The starting design was a 77-residue, three-helix minibinder set against the strands and neighbouring loops of carbon monoxide dehydrogenase subunit G from Albimonas.

Target sequence: MEHHHKTDRVERWLDLPVPAAEVWALIGDFFRLDLWHPGVESSEKVELEGELYRHVRAKGGATFLEKLEEQGDRLQRYSIAESGLPVENYLATLTCFDREEPGATGCRVYWSASFDSESPKADEIIAGIFESGLRGLRERFGG

Starting binder: VKEKMSPELLQFFVSVLLQAARAEKEIKKNPKLLKEYREYKKKYAEAFEKGTEKEQVKILEEFRKAVAKMLKEVKKQ

Predicted complex (target, then binder):
């Protein structure tokens, strides 16, 4: 039997014509992914054993239990505690920062994950999740 | 529109999911048991989605017990 296992990384970003603070006011609540991600049907906070989670239901019925690992000023880092995705050691970061290049205005939203996978399709699934969320932000804030 | 779980049911549901996920790490060391676990989990998830809150509590209790039994079976090997 052939066994496919590799460490992978998916990264996506989006430039928006508004300040980072405005975008983060929407996306910075880890527990309310449903407020901005168009693929999410529901997102609910759960506290268990001193840890914080979101239980996410996607449109189509897939579910994700995600653990908050770090909450910063303009940064969220989280892992997957339980899902149907063919990934291990999943760690994602969502951040937003004002662009500071000369002549630049607005902000950048950056969303990345690292993970181990037995399936090359895992990259496509994760990228699709990030792309769908960022597309929703572009529609809301302009882009 | 699907009714939201009560806070108490959601808490219990997530606790069972976490326990199952931890057990799966051990169960997956045996590919045959892992396949059986995933089929069993799927059947319970389908029944859970269709149940009343009272039925959902019972389903979670049964699933937790089944997972614990599978974990004991793996550890005997």
């Amino acid at each position: 039997m052939e066994h496919h296992h590799k460490t992978d990384r998916v990264e996506r970003w989006l430039d928006l014509p508004v300040p980072a603070a405005e975008v983060w006011a929407l996306i910075g609540d880890f527990f309310r992914l449903d407020l901005w991600h168009p693929g999410v049907e529901s997102s609910e906070k759960v506290e268990l054993e001193g840890e914080l989670y979101r239980h996410v239901r996607a449109k189509g019925g897939a579910t994700f239990l995600e653990k908050l690992e770090e909450q910063g000023d303009r940064l969220q880092r989280y892992s997957i505690a339980e899902s149907g995705l063919p990934v291990e050691n999943y760690l994602a970061t969502l951040t937003c920062f004002d662009r500071e290049e000369p002549g630049a205005t607005g902000c950048r939203v950056y969303w990345s994950a690292s993970f181990d996978s037995e399936s090359p399709k895992a990259d496509e699934i994760i990228a699709g999740i990030f792309e769908s969320g960022l597309r929703g932000l572009r529609e809301r804030f302009g882009g | 529109v699907k009714e939201k779980m009560s806070p108490e049911l959601l808490q219990f549901f997530v606790s069972v999911l976490l326990q199952a996920a931890r057990a799966e790490k051990e169960i997956k060391k045996n590919p045959k048991l892992l396949k059986e676990y995933r089929e069993y989990k799927k059947k319970y998830a389908e029944a859970f989605e269709k149940g009343t809150e009272k039925e959902q509590v019972k389903i979670l209790e049964e699933f937790r017990k089944a997972v614990a039994k599978m974990l004991k079976e793996v550890k005997k090997q």

The binder's first helix made most of the contacts. Its Leu10, Phe13, Val14 and Leu18 covered a patch formed by the target's Glu44, Val46, Leu48, Tyr53, His55 and Leu65. Around this patch, binder Arg22, Lys28 and Lys41 formed salt bridges with target Glu49, Glu88 and Glu82, respectively, and the binder's own Glu49 paired with target Arg57. All structures and effects described here were computed, and none was measured experimentally.

## Design 1: Val14Met and Arg22Val

Both mutations lay in the binder's first helix, where Val14 rested on target Val46, Leu48 and Leu65, and Arg22 paired with target Glu49. The design came out far behind the start in the prediction. It had no reliable pose. Methionine may have crowded the patch, and valine could not replace the salt bridge, but neither was tested alone.

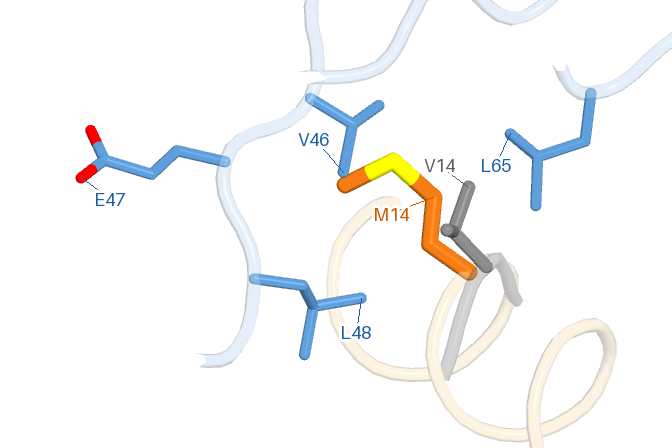
Val14Met laid onto the starting pose by target Val46, Glu47, Leu48 and Leu65, with the old side chain gray, the new one orange and target residues blue. Throughout, dashed lines are the polar contacts of just the one model drawn; the discussion ignores those that don't recur across predictions.

## Design 2: Phe13Lys

Binder Phe13, in the first helix, lay against target His55. With lysine there, the modelled interaction became much stronger, and this design became the running best. Lys13 hydrogen-bonded to His55. Binder Leu10 also reached that histidine and Lys41 bonded to the target's Ser83 backbone, while binder Ser15 and Ala21 lost packing contacts. A flexible, positively charged hydrogen-bond donor probably suited this glutamate-rich face better than an aromatic ring.

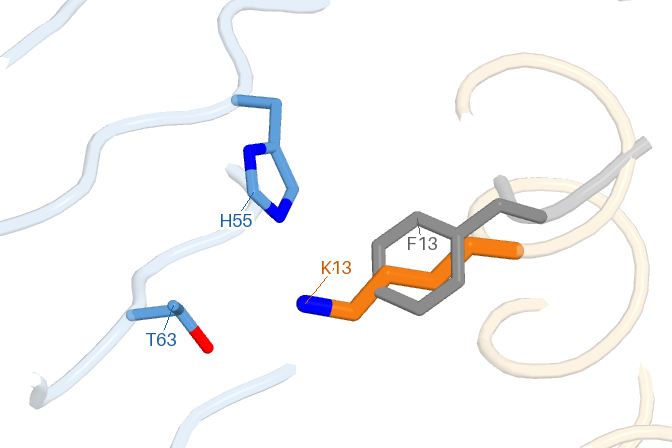
Phe13Lys beside target His55 and Thr63.

## Design 3: Val14Arg and Leu18Met

In the running best, binder Val14 touched target Val46 and Leu65, while Leu18, a turn further along, touched Leu48, Tyr53 and Leu65. Predicted affinity fell sharply, and the binder could not be placed with confidence. A long, charged arginine plausibly fitted this nonpolar patch poorly, though the methionine may have contributed.

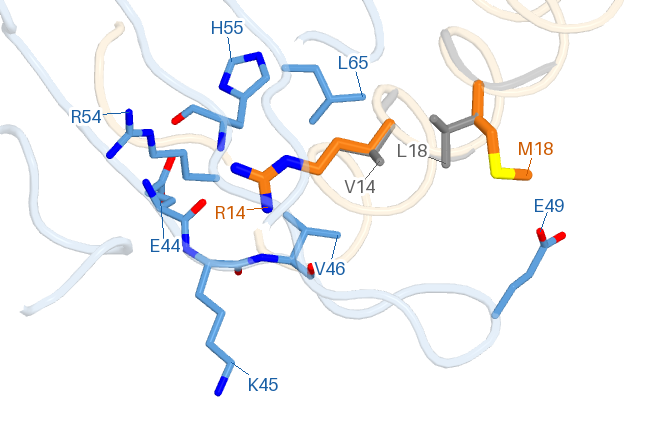
Val14Arg and Leu18Met laid onto the earlier pose, near target Val46, His55 and Leu65.

## Design 4: Leu10Phe and Glu49Leu

Binder Leu10 sat against target Glu44, Val46 and His55, and binder Glu49, in the second helix, paired with target Arg57. The modelled interaction was far weaker, with no dependable pose. The bulkier ring, the missing negative charge or both could have been responsible.

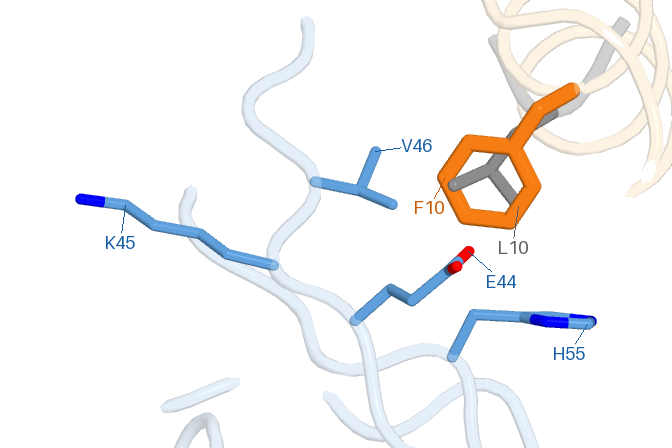
Leu10Phe with target Glu44, Lys45, Val46 and His55.

## Design 5: Ala21Tyr and Arg22Tyr

Binder Ala21 only grazed target Ala81, while its neighbour Arg22 held the salt bridge to target Glu49. This design finished well behind the running best in the prediction. The binder adopted a different pose, with Tyr21 on target Val46 and Leu48, and Tyr22 packing against and hydrogen-bonding to Glu44 and His55. The two large rings may not have fitted the original arrangement, which had also lost a charge pair.

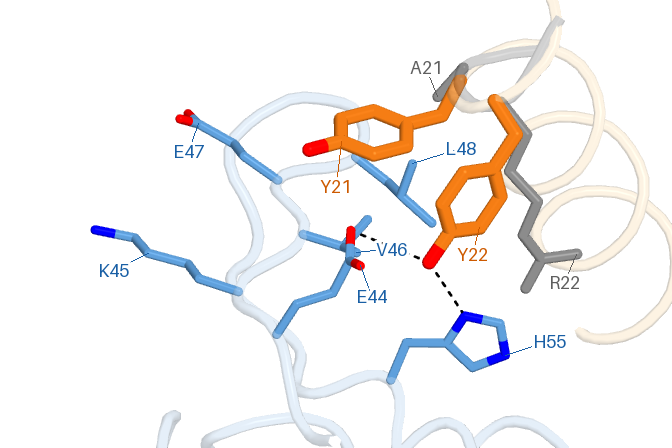
Ala21Tyr and Arg22Tyr near target Glu44, Val46, Leu48 and His55, with the old binder laid onto the new pose.

## Design 6: Lys41Val

From the binder's second helix, Lys41 formed a salt bridge with target Glu82 and a hydrogen bond to the Ser83 backbone. Predicted affinity dropped steeply with valine, which made no lasting target contact. It likely lacked both the reach and the charge needed here.

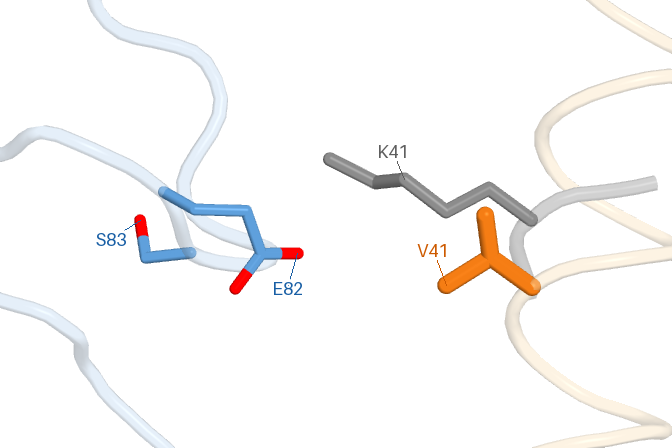
Lys41Val opposite target Glu82 and Ser83.

## Design 7: Leu10Phe and Lys13Met

Binder Leu10 contacted target Glu44, Val46 and His55, and Lys13 hydrogen-bonded to the same histidine. Together, the mutations left the modelled interaction much weaker. Phe10 kept the leucine's partners, but Met13 merely lay against His55. Binder Lys41 lost its bond to target Ser83, while Ala21 regained contact with target Glu82. Losing the lysine's charged tip may have mattered, as may the added bulk of Phe10.

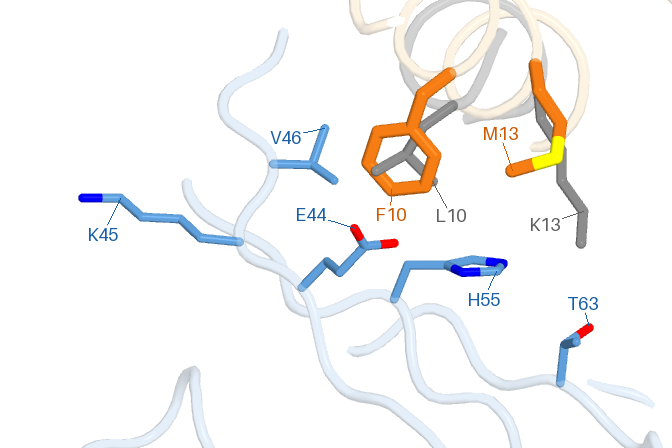
Leu10Phe and Lys13Met around target Glu44, Val46, His55 and Thr63.

## Design 8: Lys41Ala

Alanine replaced the binder lysine that engaged target Glu82 and Ser83. The design came out behind in the prediction, though by less than the valine version. Ala41 also had no stable target contact, again suggesting that the lysine's polar links were useful. The contacts did not explain why valine cost more.

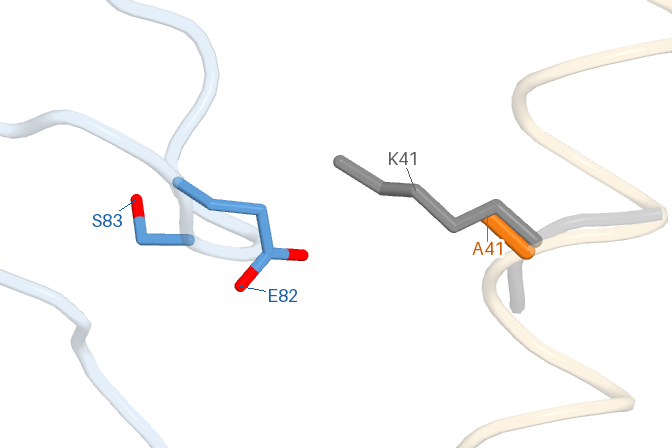
Lys41Ala opposite target Glu82 and Ser83.

## Design 9: Leu10Arg

Binder Leu10, nestled against target Glu44, Val46 and His55, was this time mutated alone. Predicted affinity fell a long way. Arg10 kept all three partners and added a hydrogen bond to His55, so the contacts did not account for the drop. Possibly a compact nonpolar side chain fitted better beside Val46.

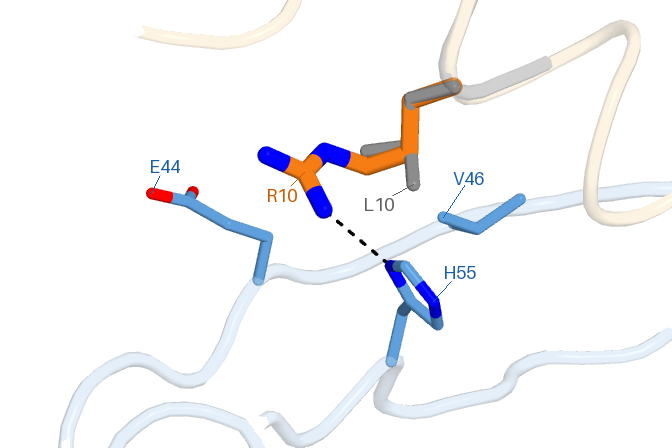
Leu10Arg among target Glu44, Val46 and His55.

## Design 10: Val14Ser and Lys72Glu

Binder Val14 lay on target Val46 and Leu65, whereas Lys72, in the third helix, had no regular target contact. The design came out ahead in the prediction and became the running best, with both mutations carried forward alongside Lys13.

Ser14 touched target Val46, Leu48 and Leu65, and Glu72 stayed clear of the target. Binder Gln19 gained a hydrogen bond to target Glu49 and Ala21 met target Glu82, while Leu18 left target Leu65. The small serine may have let the helix settle differently, but its effect could not be separated from that of Glu72.

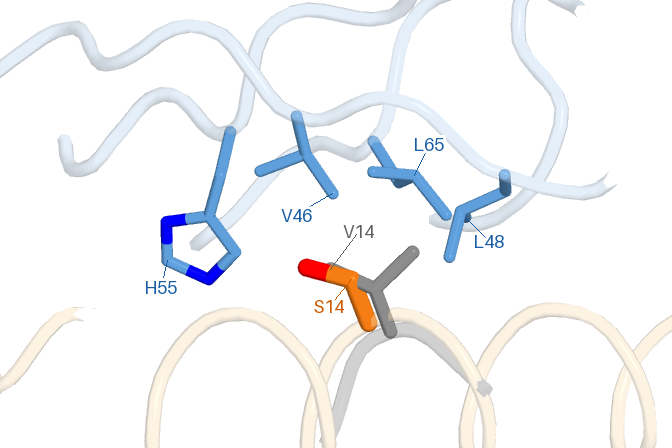
Val14Ser with target Val46, Leu48, His55 and Leu65.

## Design 11: Glu61Lys

Glu61, in the binder's third helix, had no persistent contact with the target. Reversing its charge left predicted affinity about the same, and the mutation was not kept. Lys61 was likewise off the interface, which probably explained the indifference.

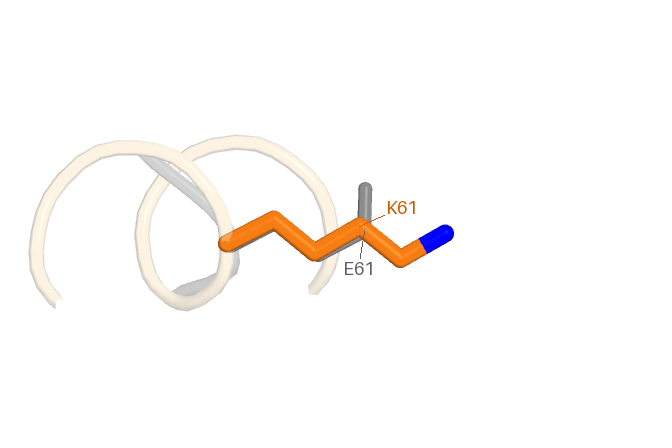
Glu61Lys, with no target residue close enough to draw.

## Design 12: Leu18Ile

Binder Leu18 now rested on target Leu48 and Tyr53. The modelled interaction weakened with isoleucine. Ile18 kept Tyr53 but traded Leu48 for Leu65. Target Leu48 also lost binder Ser14 and gained Gln11, and Gln19's bond to target Glu49 disappeared. Branching closer to the backbone may have shifted how the helix sat.

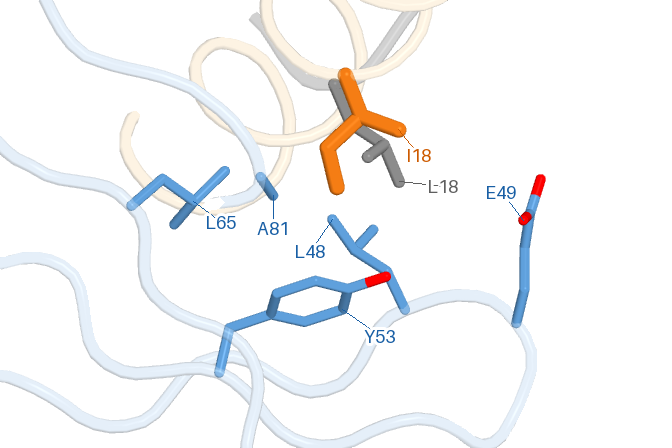
Leu18Ile near target Leu48, Tyr53 and Leu65.

## Design 13: Leu10Ser and Gln11His

Binder Leu10 covered target Glu44, Val46 and His55, and Gln11 hydrogen-bonded to the target's Glu47 backbone. The prediction put this design far behind. Ser10 hydrogen-bonded to Glu44 and His55, while His11 kept the backbone bond and touched target Leu48. However, binder Lys13 lost its bond to His55, and Ser14 lost Val46 and Leu48. The new polar links probably could not replace the leucine's packing, though His11 may have shared the blame.

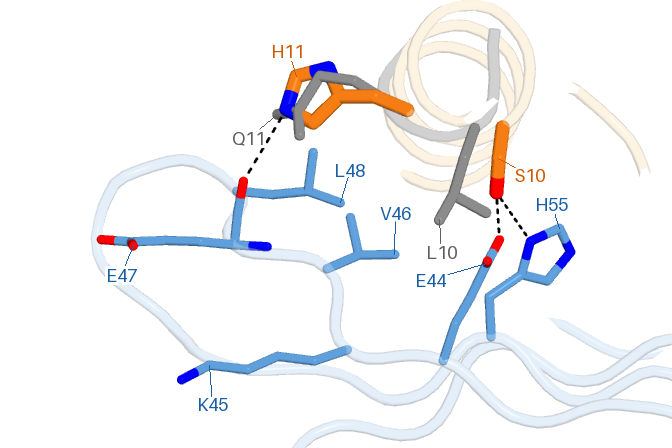
Leu10Ser and Gln11His along target Glu44, Val46, Glu47, Leu48 and His55.

## Design 14: Lys13Glu

Binder Lys13 both leaned on and hydrogen-bonded to target His55. Predicted affinity fell with glutamate. Glu13 kept both interactions and added a salt bridge to target Arg57, although binder Gln19 lost its bond to target Glu49. These contacts gave no clear reason for the decline, but extra negative charge may have been unwelcome on an already acidic face.

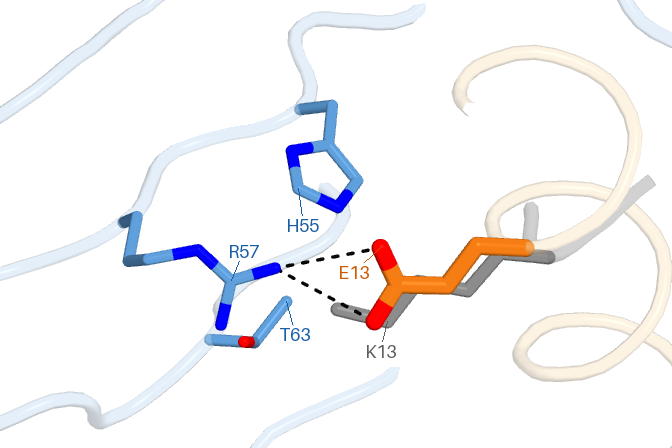
Lys13Glu beside target His55, Arg57 and Thr63.

## Design 15: Ala21Asn and Glu49Met

Binder Ala21 touched target Glu82, and binder Glu49 paired with target Arg57. The design trailed the running best in the prediction. Asn21 contacted target Ala81 and Glu82 and bonded to the Ala81 backbone, while Met49 only brushed target Gly60 and Gly61. The lost salt bridge may have outweighed the new hydrogen bond, but neither mutation was tried separately.

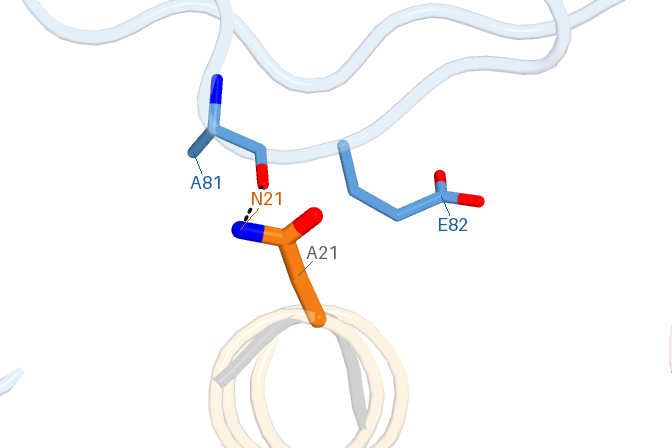
Ala21Asn next to target Ala81 and Glu82.

## Design 16: Lys75Leu

Lys75, near the end of the binder's third helix, did not consistently touch the target. The modelled interaction was essentially unchanged, and the running best stood. Leu75 found no partner either, so its nonpolar surface presumably had little to offer.

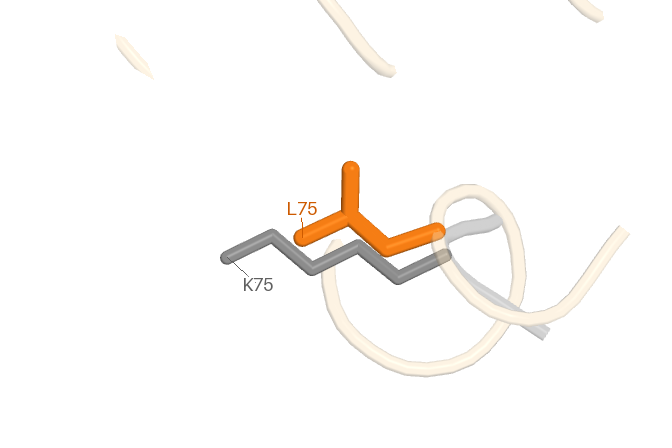
Lys75Leu, with no target residue within drawing range.

## Design 17: Glu26Lys and Tyr44Met

Neither Glu26 in the binder's first helix nor Tyr44 in its second had a steady target partner. The design came out level in the prediction and was not carried forward. Both new residues stayed off the interface. Binder Lys41 lost its bond to the target's Ser83 backbone, suggesting that this link mattered less than its salt bridge.

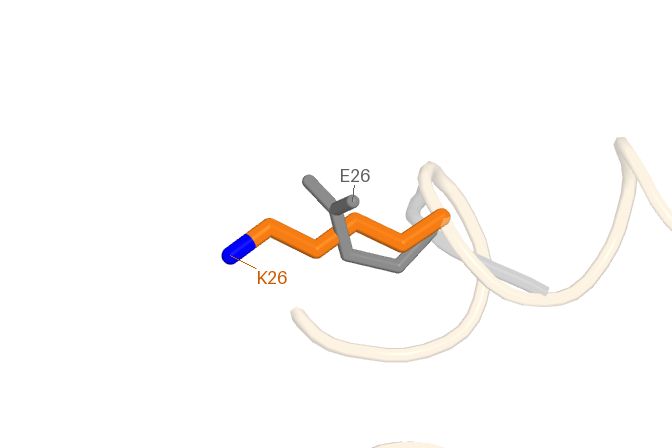
Glu26Lys, with no target residue near enough to show.

## The resulting binder

The overall best was design 10, carrying Phe13Lys, Val14Ser and Lys72Glu. It came out far ahead of the start in the prediction, with a confidently modelled interface.

Final binder: VKEKMSPELLQFKSSVLLQAARAEKEIKKNPKLLKEYREYKKKYAEAFEKGTEKEQVKILEEFRKAVAKMLEEVKKQ

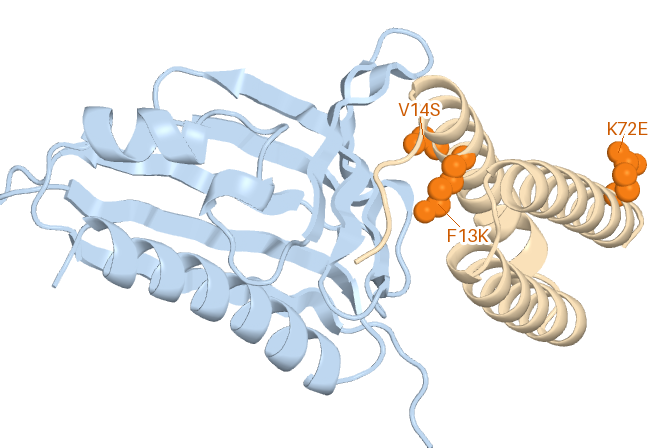
The final complex, with the target pale blue, the binder pale orange and side chains that differ from the start as orange spheres.

The predictions favored a first helix fitted closely over target Val46, Leu48, Tyr53, His55 and Leu65. On the binder, they preferred leucine at positions 10 and 18, and lysine at 13 to bond with target His55. Position 14 did best with a small serine, though only in combination with Glu72. Around this core, they favored binder Lys41 reaching target Glu82. Designs that removed the salt bridges from binder Arg22 to target Glu49, or binder Glu49 to target Arg57, also fell behind, always with a second mutation present.

The changes to avoid, on these predictions, were replacing Leu10, putting isoleucine at 18 or glutamate at 13, and shortening Lys41 to a nonpolar residue. Long side chains at 14 and paired tyrosines at 21 and 22 also looked risky. Mutations at binder positions 26, 44, 61 and 75 made little computed difference, and an extra hydrogen bond or salt bridge did not by itself ensure higher predicted affinity.